Reshaping a minibinder against an Elizabethkingia protein

The starting design is a helical, 63-residue minibinder that lies across helices and adjoining loops of its target, a response regulatory domain-containing protein from Elizabethkingia. Every structure and outcome here is a prediction, with no affinity measurement behind it.

Target sequence: MKTLEMLLVTNQQTDFNQFSNWKITSAENIEAAIEKIQSIDFDLIAVENNFDQNLTAKLQKIANLQQSDVPVFPFSSVADIIEKSNQVTEELKIQKQQNYSFTDNMFESHPLYCNK

Starting binder: QAEILRLLAQQSEENLPEYRKLLFEVDDDEILDMILDTIEIVTGAPPERRARRRARRRRRRAQ

Modelled complex:
């Protein structure tokens, strides 16, 4: 089982000890979060509810442009993060069983890419 | 303004703060992709990561 990557966007210090299969990267604000997604592909992005909704929507858009469709969800507490992380882990497990052949890195059938 | 395109063409690490600021000011996906491309170049992003994003962009346009 592969270690999953989580981006935690919060302006408060958070105890990360409760996440067994996740590597957690923290960001103090949305600007820092956007910098992190340029370096690391995350499986989940958790954003504290106190951030501006317009900035959170921008983060979602940039994350989708930068990598595959990664869930960006607002949270109020550490319990919310734990619950969502478990949900994502289970969804990826089910998806792997059903959608083995999907490959989103390269699409050789795309003519613009292959003809360079 | 054509100023965004001019800044991106410089491809200068010195302009990195401006490129990141533009991500918040621009809402057009095509221009956002250009800004992200420029940031990847000046920061030295791995080629496979850049290729993955371009493939995603091509997939969106093909739909």
């Amino acid at each position: 089982m592969k270690t999953l990557e989580m981006l935690l966007v919060t302006n408060q210090q958070t105890d990360f000890n409760q996440f067994s299969n996740w590597k957690i990267t923290s960001a103090e604000n949305i600007e820092a979060a956007i910098e992190k997604i340029q370096s690391i592909d995350f499986d989940l992005i958790a954003v504290e509810n106190n951030f501006d909704q317009n900035l959170t929507a921008k983060l979602q858009k940039i994350a989708n442009l930068q990598q595959s469709d990664v869930p960006v969800f607002p949270f109020s507490s550490v319990a919310d993060i734990i619950e969502k992380s478990n949900q994502v882990t289970e969804e990826l497990k089910i998806q792997k069983q059903q959608n083995y052949s999907f490959t989103d890195n390269m699409f050789e059938s795309h003519p613009l890419y292959c003809n360079k | 303004q054509a100023e965004i395109l001019r800044l991106l063409a410089q491809q200068s690490e010195e302009n990195l703060p401006e490129y990141r600021k533009l991500l918040f000011e621009v809402d057009d996906d095509e221009i956002l992709d250009m800004i992200l491309d420029t940031i990847e170049i000046v920061t030295g992003a791995p080629p496979e990561r850049r290729a993955r994003r371009r493939a995603r962009r091509r997939r969106r346009r093909a739909q």

Residues belong to the binder unless marked as the target's. From helix 2, Arg20 pairs with target Glu35, and Phe24 rests on target Ile30, Glu31, Ile34 and Leu55. Asp27 and Asp29 form salt bridges with target Lys58 and Lys61, respectively. Helix 3 sets Leu32 and Leu36 against target Leu65, while Arg49 and Arg52 in helix 4 meet target Asp41. This design begins as the current lead.

What happens with p.Glu40Ser, p.Arg49Glu and p.Arg60Val? The mutant is inferior by the score. Ser40 drops a hydrogen bond to target Gln66, and Glu49 gives up backbone hydrogen bonds and the salt bridge to target Asp41, which may now repel it. Val60 reaches target Ser68, apparently too little compensation.

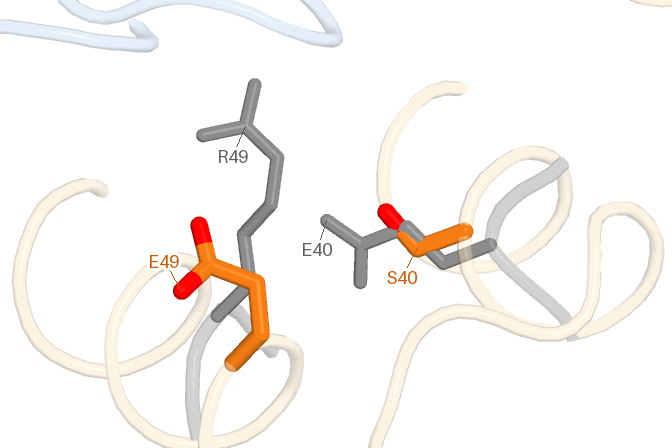
Changes p.Arg49Glu and p.Glu40Ser, with the old binder overlaid on the new pose, show old side chains in gray and new in orange, while target residues, blue elsewhere, are too distant to draw. In every panel, a dashed line is a polar contact in that particular model; only those that persist from model to model count as bonds in the text.

How do p.Asp33Thr, p.Leu36Trp and p.Arg59Lys fare? They are predicted to diminish binding. Trp36 spreads over target Ile34, Ile37, Gln38, Ile62 and Gln66, but the binder shifts, and Glu40 and Arg53 lose contacts with target Gln66. The bulky ring may displace its neighbours.

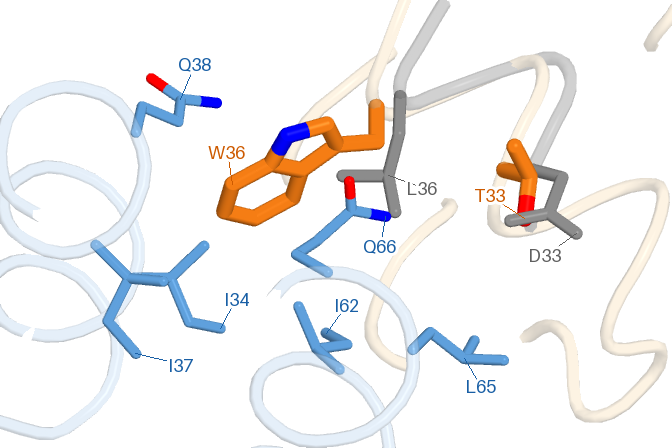
Changes p.Leu36Trp and p.Asp33Thr appear with target Ile34, Gln38, Ile62 and Gln66.

What about p.Phe24Gln, p.Asp29Glu and p.Arg60Phe? By the score, this mutant is inferior. Gln24 leaves the hydrophobic patch of target Ile30, Ile34 and Leu55, and the longer Glu29 loses the salt bridge to target Lys61. Either loss could matter.

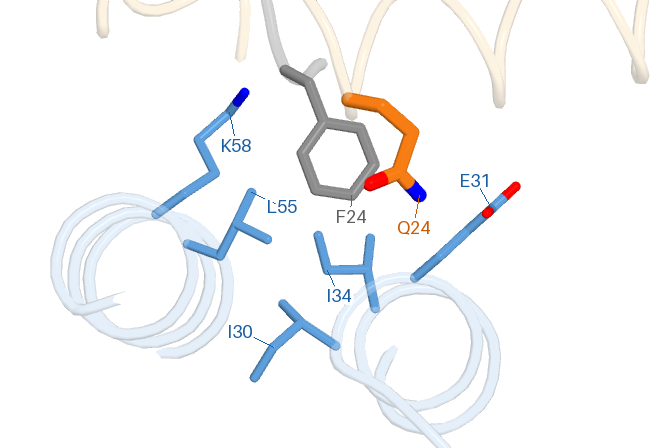
Change p.Phe24Gln is shown beside target Ile30, Glu31, Ile34, Leu55 and Lys58.

Where do p.Asp29Ser, p.Leu32Trp, p.Arg53Leu and p.Arg59His take the design? They are predicted to diminish binding sharply. The mutant cannot be placed reliably, so its contacts are unknown. Removing a salt-bridging acid and crowding the site of Leu32, against target Lys61, Ile62 and Leu65, are plausible causes.

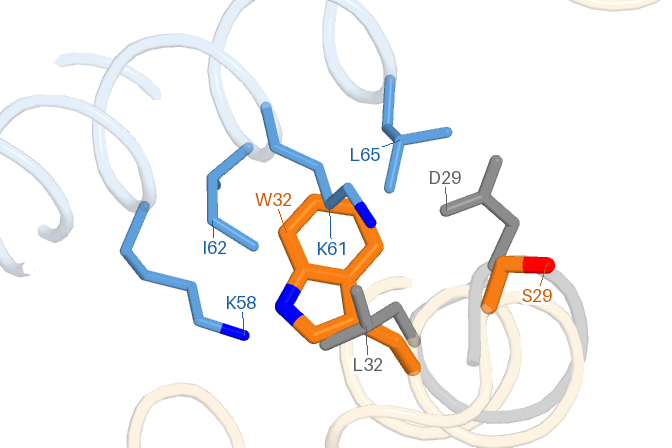
Changes p.Leu32Trp and p.Asp29Ser are overlaid on the earlier pose beside target Lys58, Lys61, Ile62 and Leu65.

What follows from p.Leu36Thr, p.Glu40Ser and p.Arg58Met? The result is inferior by the score. Thr36 touches target Gln66 instead of Leu65, and Ser40 has no lasting partner. Small, polar threonine probably covers this hydrophobic surface poorly.

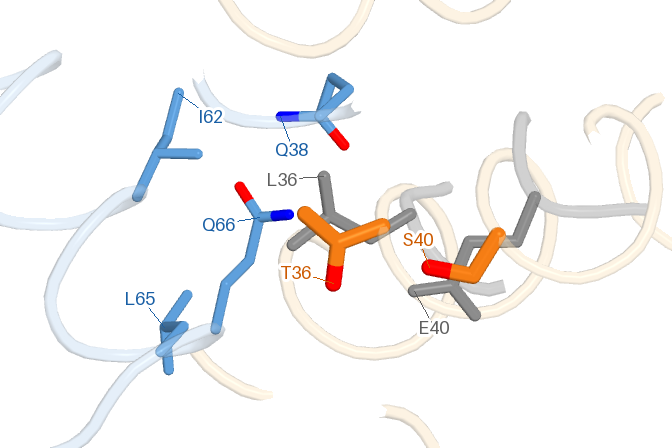
Changes p.Leu36Thr and p.Glu40Ser appear with target Gln38, Ile62, Leu65 and Gln66.

How do p.Glu13Pro, p.Phe24Tyr and p.Arg49Leu compare? They are predicted to boost binding, and this mutant becomes the current lead. Leu49 trades arginine's polar bonds for packing along target Ser39, Ile40 and Asp41. Tyr24 keeps a ring on target Ile34 and Leu55, Leu36 gains target Ile62 and Gln66, and Pro13 stays off the interface. Closer packing may explain the gain, but no single change can be credited.

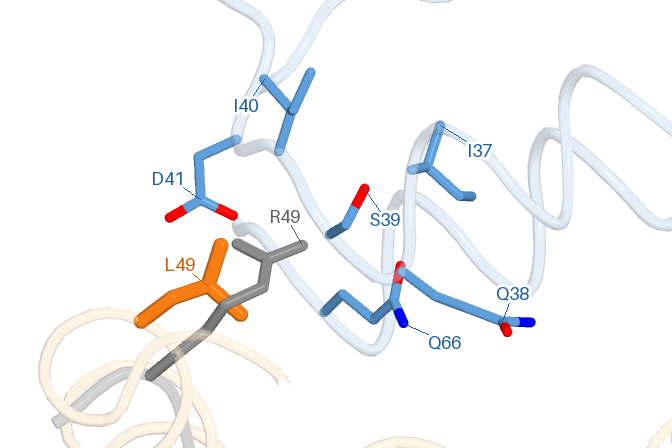
Change p.Arg49Leu is shown with target Ile37 through Asp41 and Gln66.

Does p.Pro17Ala make a difference? The mutant is about level by the score and is not kept. Neither side chain at this helix 2 position holds a contact with the target.

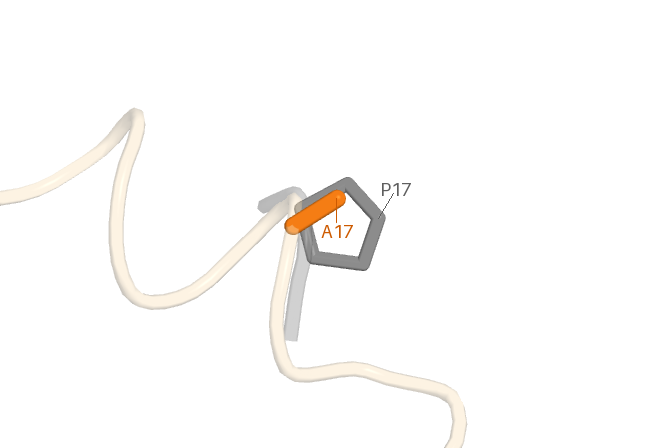
Change p.Pro17Ala has no target residue near enough to draw.

What do p.Leu23Ile, p.Asp33Phe and p.Arg57Phe bring? The mutant is superior by the score and takes over as the current lead. Phe57 lies against target Leu65, where arginine had no lasting contact, so added hydrophobic cover may help. Ile23 keeps the backbone hydrogen bond to target Lys58 but leaves target Ile62, and Phe33 only grazes the surface.

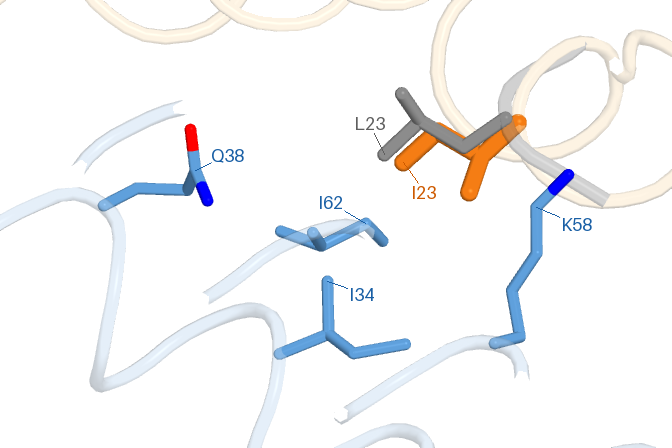
Change p.Leu23Ile appears beside target Ile34, Gln38, Lys58 and Ile62.

What is the effect of p.Glu40Tyr, p.Leu49His and p.Arg56Leu? Predicted binding diminishes greatly. In the current lead, Arg56 hydrogen-bonds to the backbone of target Asn64, Leu65 and Gln67, at a helix end where exposed carbonyls would suit arginine. Leucine's side chain cannot make those bonds. Tyr40 also loses the bond to target Gln66, and His49 the contact with target Asp41.

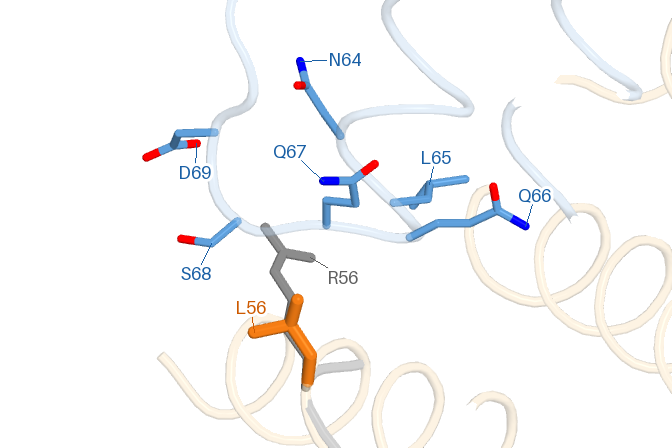
Change p.Arg56Leu is shown with target Asn64 through Asp69.

How does the design respond to p.Ile23Ala, p.Asp27Glu and p.Leu49Ile? It comes out inferior by the score. Glu27, in the loop, loses the salt bridge to target Lys58 despite keeping its charge, suggesting that length matters. Ile49 touches target Ile40 instead of Ser39 and Asp41, while Ala23 retains its backbone bond.

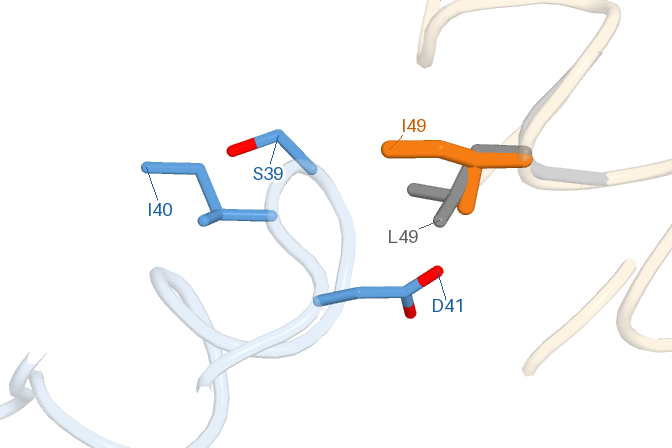
Change p.Leu49Ile, with the old binder overlaid on the new pose, appears beside target Ser39, Ile40 and Asp41.

What comes of p.Asp29Glu, p.Leu36Phe, p.Ile39Ala and p.Phe57Tyr? This mutant is far inferior by the score. Glu29 again fails to pair with target Lys61. Phe36 adds target Ile34 and Gln38 to its contacts, and Tyr57 stays on target Leu65, so the lost salt bridge or crowding at position 36 seems the likelier cause.

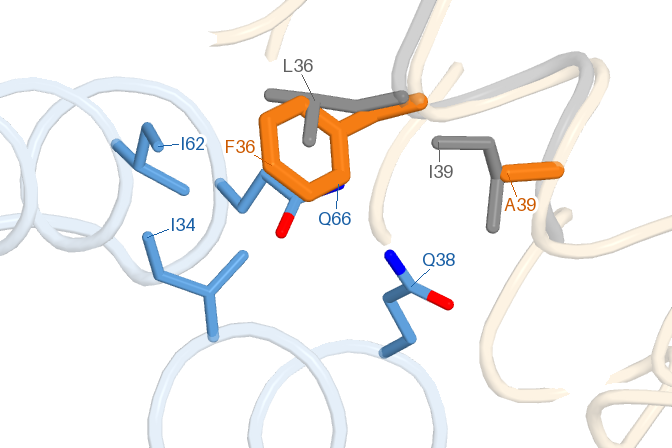
Changes p.Leu36Phe and p.Ile39Ala appear with target Ile34, Gln38, Ile62 and Gln66.

Does p.Asp28Glu matter? Predicted binding is essentially unchanged, and the current lead stands. Unlike the aspartates on either side, this loop residue has no stable target partner in either form.

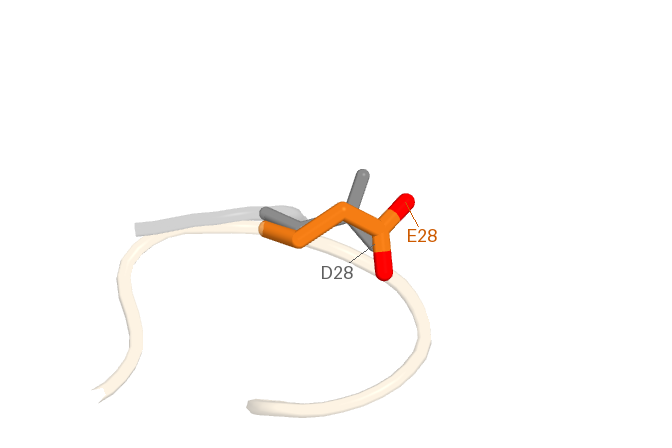
Change p.Asp28Glu has no target residue within drawing range.

What happens with p.Pro17Ala, p.Lys21Arg, p.Glu40Gly and p.Ile41Phe? Together they are predicted to boost binding, and all pass into the current lead. None of the new residues holds a target contact, and Gly40 gives up the bond to target Gln66. However, Phe33 settles onto target Leu65 and Gln66, and Leu36 reaches target Gln38, so the benefit may be an indirect reseating of helix 3.

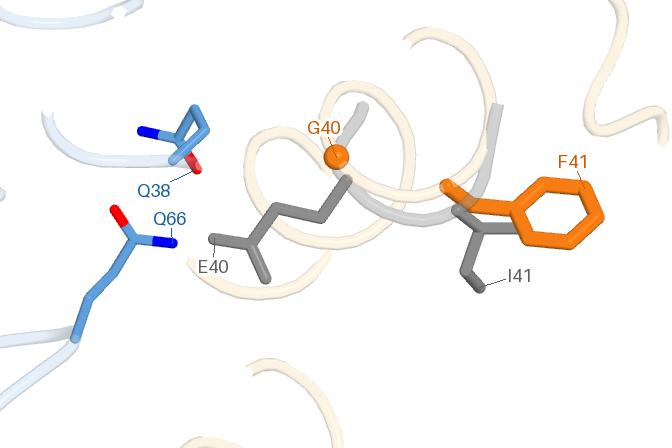
Changes p.Glu40Gly and p.Ile41Phe are shown with target Gln38 and Gln66.

How do p.Leu36Met, p.Arg52Phe, p.Arg56Glu and p.Arg60Tyr fare? By the score, the mutant is much inferior. Phe52 cannot keep the salt bridge to target Asp41, and Glu56 loses all of arginine's contacts, as might be expected of an acid facing carbonyls. Met36 also trades target Gln66 for Ile34, so the cost cannot be assigned to one change.

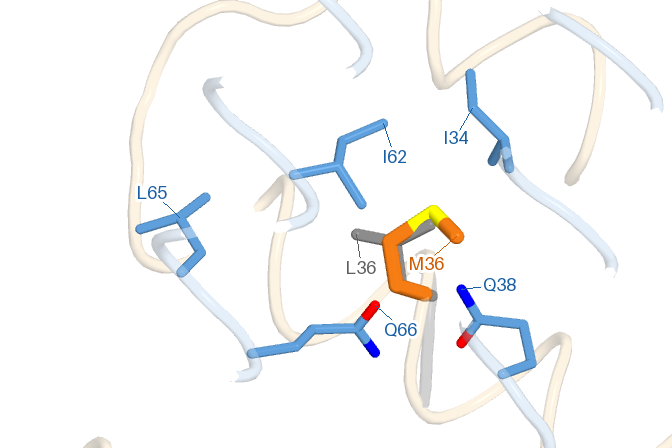
Change p.Leu36Met appears with target Ile34, Gln38, Ile62, Leu65 and Gln66.

What about p.Arg20Lys, p.Leu49Pro and p.Arg56Gln? They are predicted to diminish binding severely. Lys20 preserves the salt bridge to target Glu35, but Gln56 merely brushes the target, without arginine's backbone bonds. Pro49 loses the packing against target Ser39 and Ile40 and may distort helix 4.

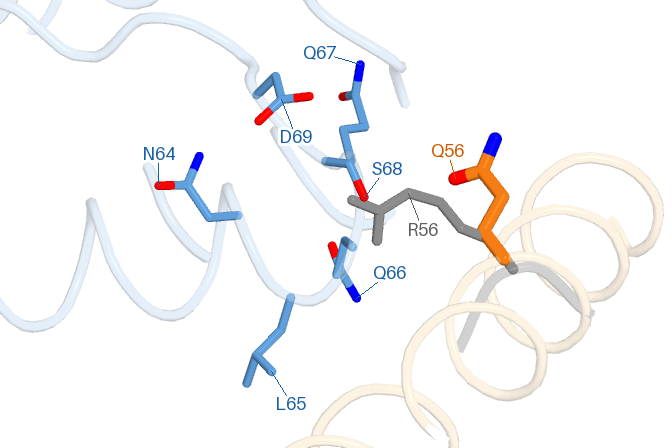
Change p.Arg56Gln is shown beside target Asn64 through Asp69.

Does p.Gln1Ser make a difference? The mutant is superior by the score and becomes the current lead. Neither version of this terminal residue steadily touches the target, so the contacts do not explain the gain.

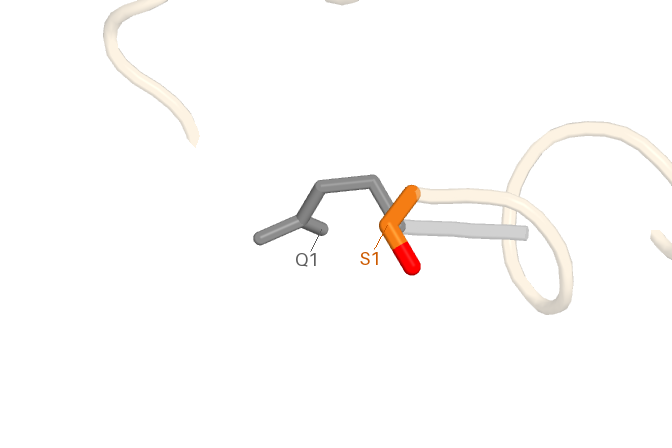
Change p.Gln1Ser has no target residue close enough to show.

That mutant is the best overall, far superior to the start by the score, with a confidently predicted interface. It carries p.Gln1Ser, p.Glu13Pro, p.Pro17Ala, p.Lys21Arg, p.Leu23Ile, p.Phe24Tyr, p.Asp33Phe, p.Glu40Gly, p.Ile41Phe, p.Arg49Leu and p.Arg57Phe.

Final binder: SAEILRLLAQQSPENLAEYRRLIYEVDDDEILFMILDTIGFVTGAPPELRARRRARFRRRRAQ

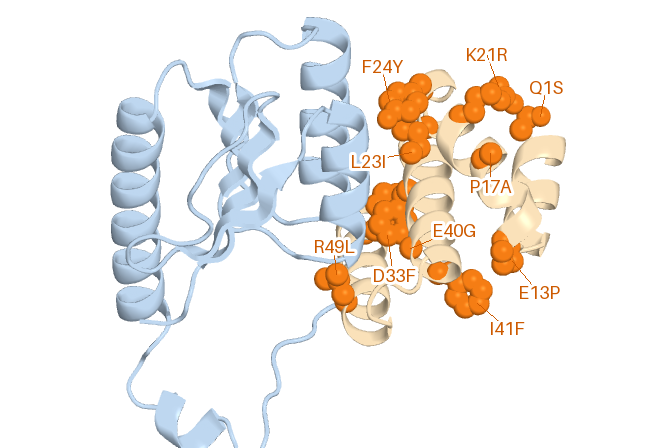
The final complex shows the target in pale blue and the binder in pale orange, with side chains that differ from the start as orange spheres.

Against this target, the predictions favor hydrophobic packing bordered by well-placed charges, although most evidence comes from combined changes. The packing calls for an aromatic ring at 24 on target Ile34 and Leu55, leucines at 32 and 36 around target Ile62 and Leu65, phenylalanines at 33 and 57 over target Gln66 and Leu65, and leucine at 49 along target Ser39 to Asp41. The border calls for a positive residue at 20 for target Glu35, aspartates at 27 and 29 for target Lys58 and Lys61, arginines at 52 and 53 for target Asp41, and Arg56 for the backbone of target Asn64, Leu65 and Gln67.

The predictions disfavor replacing Arg56, since every mutant that does so is far inferior by the score. They also argue against lengthening Asp27 or Asp29, putting large rings at 32 or 36, exchanging the packing at 24 or 36 for smaller polar side chains, and placing an acid or proline at 49.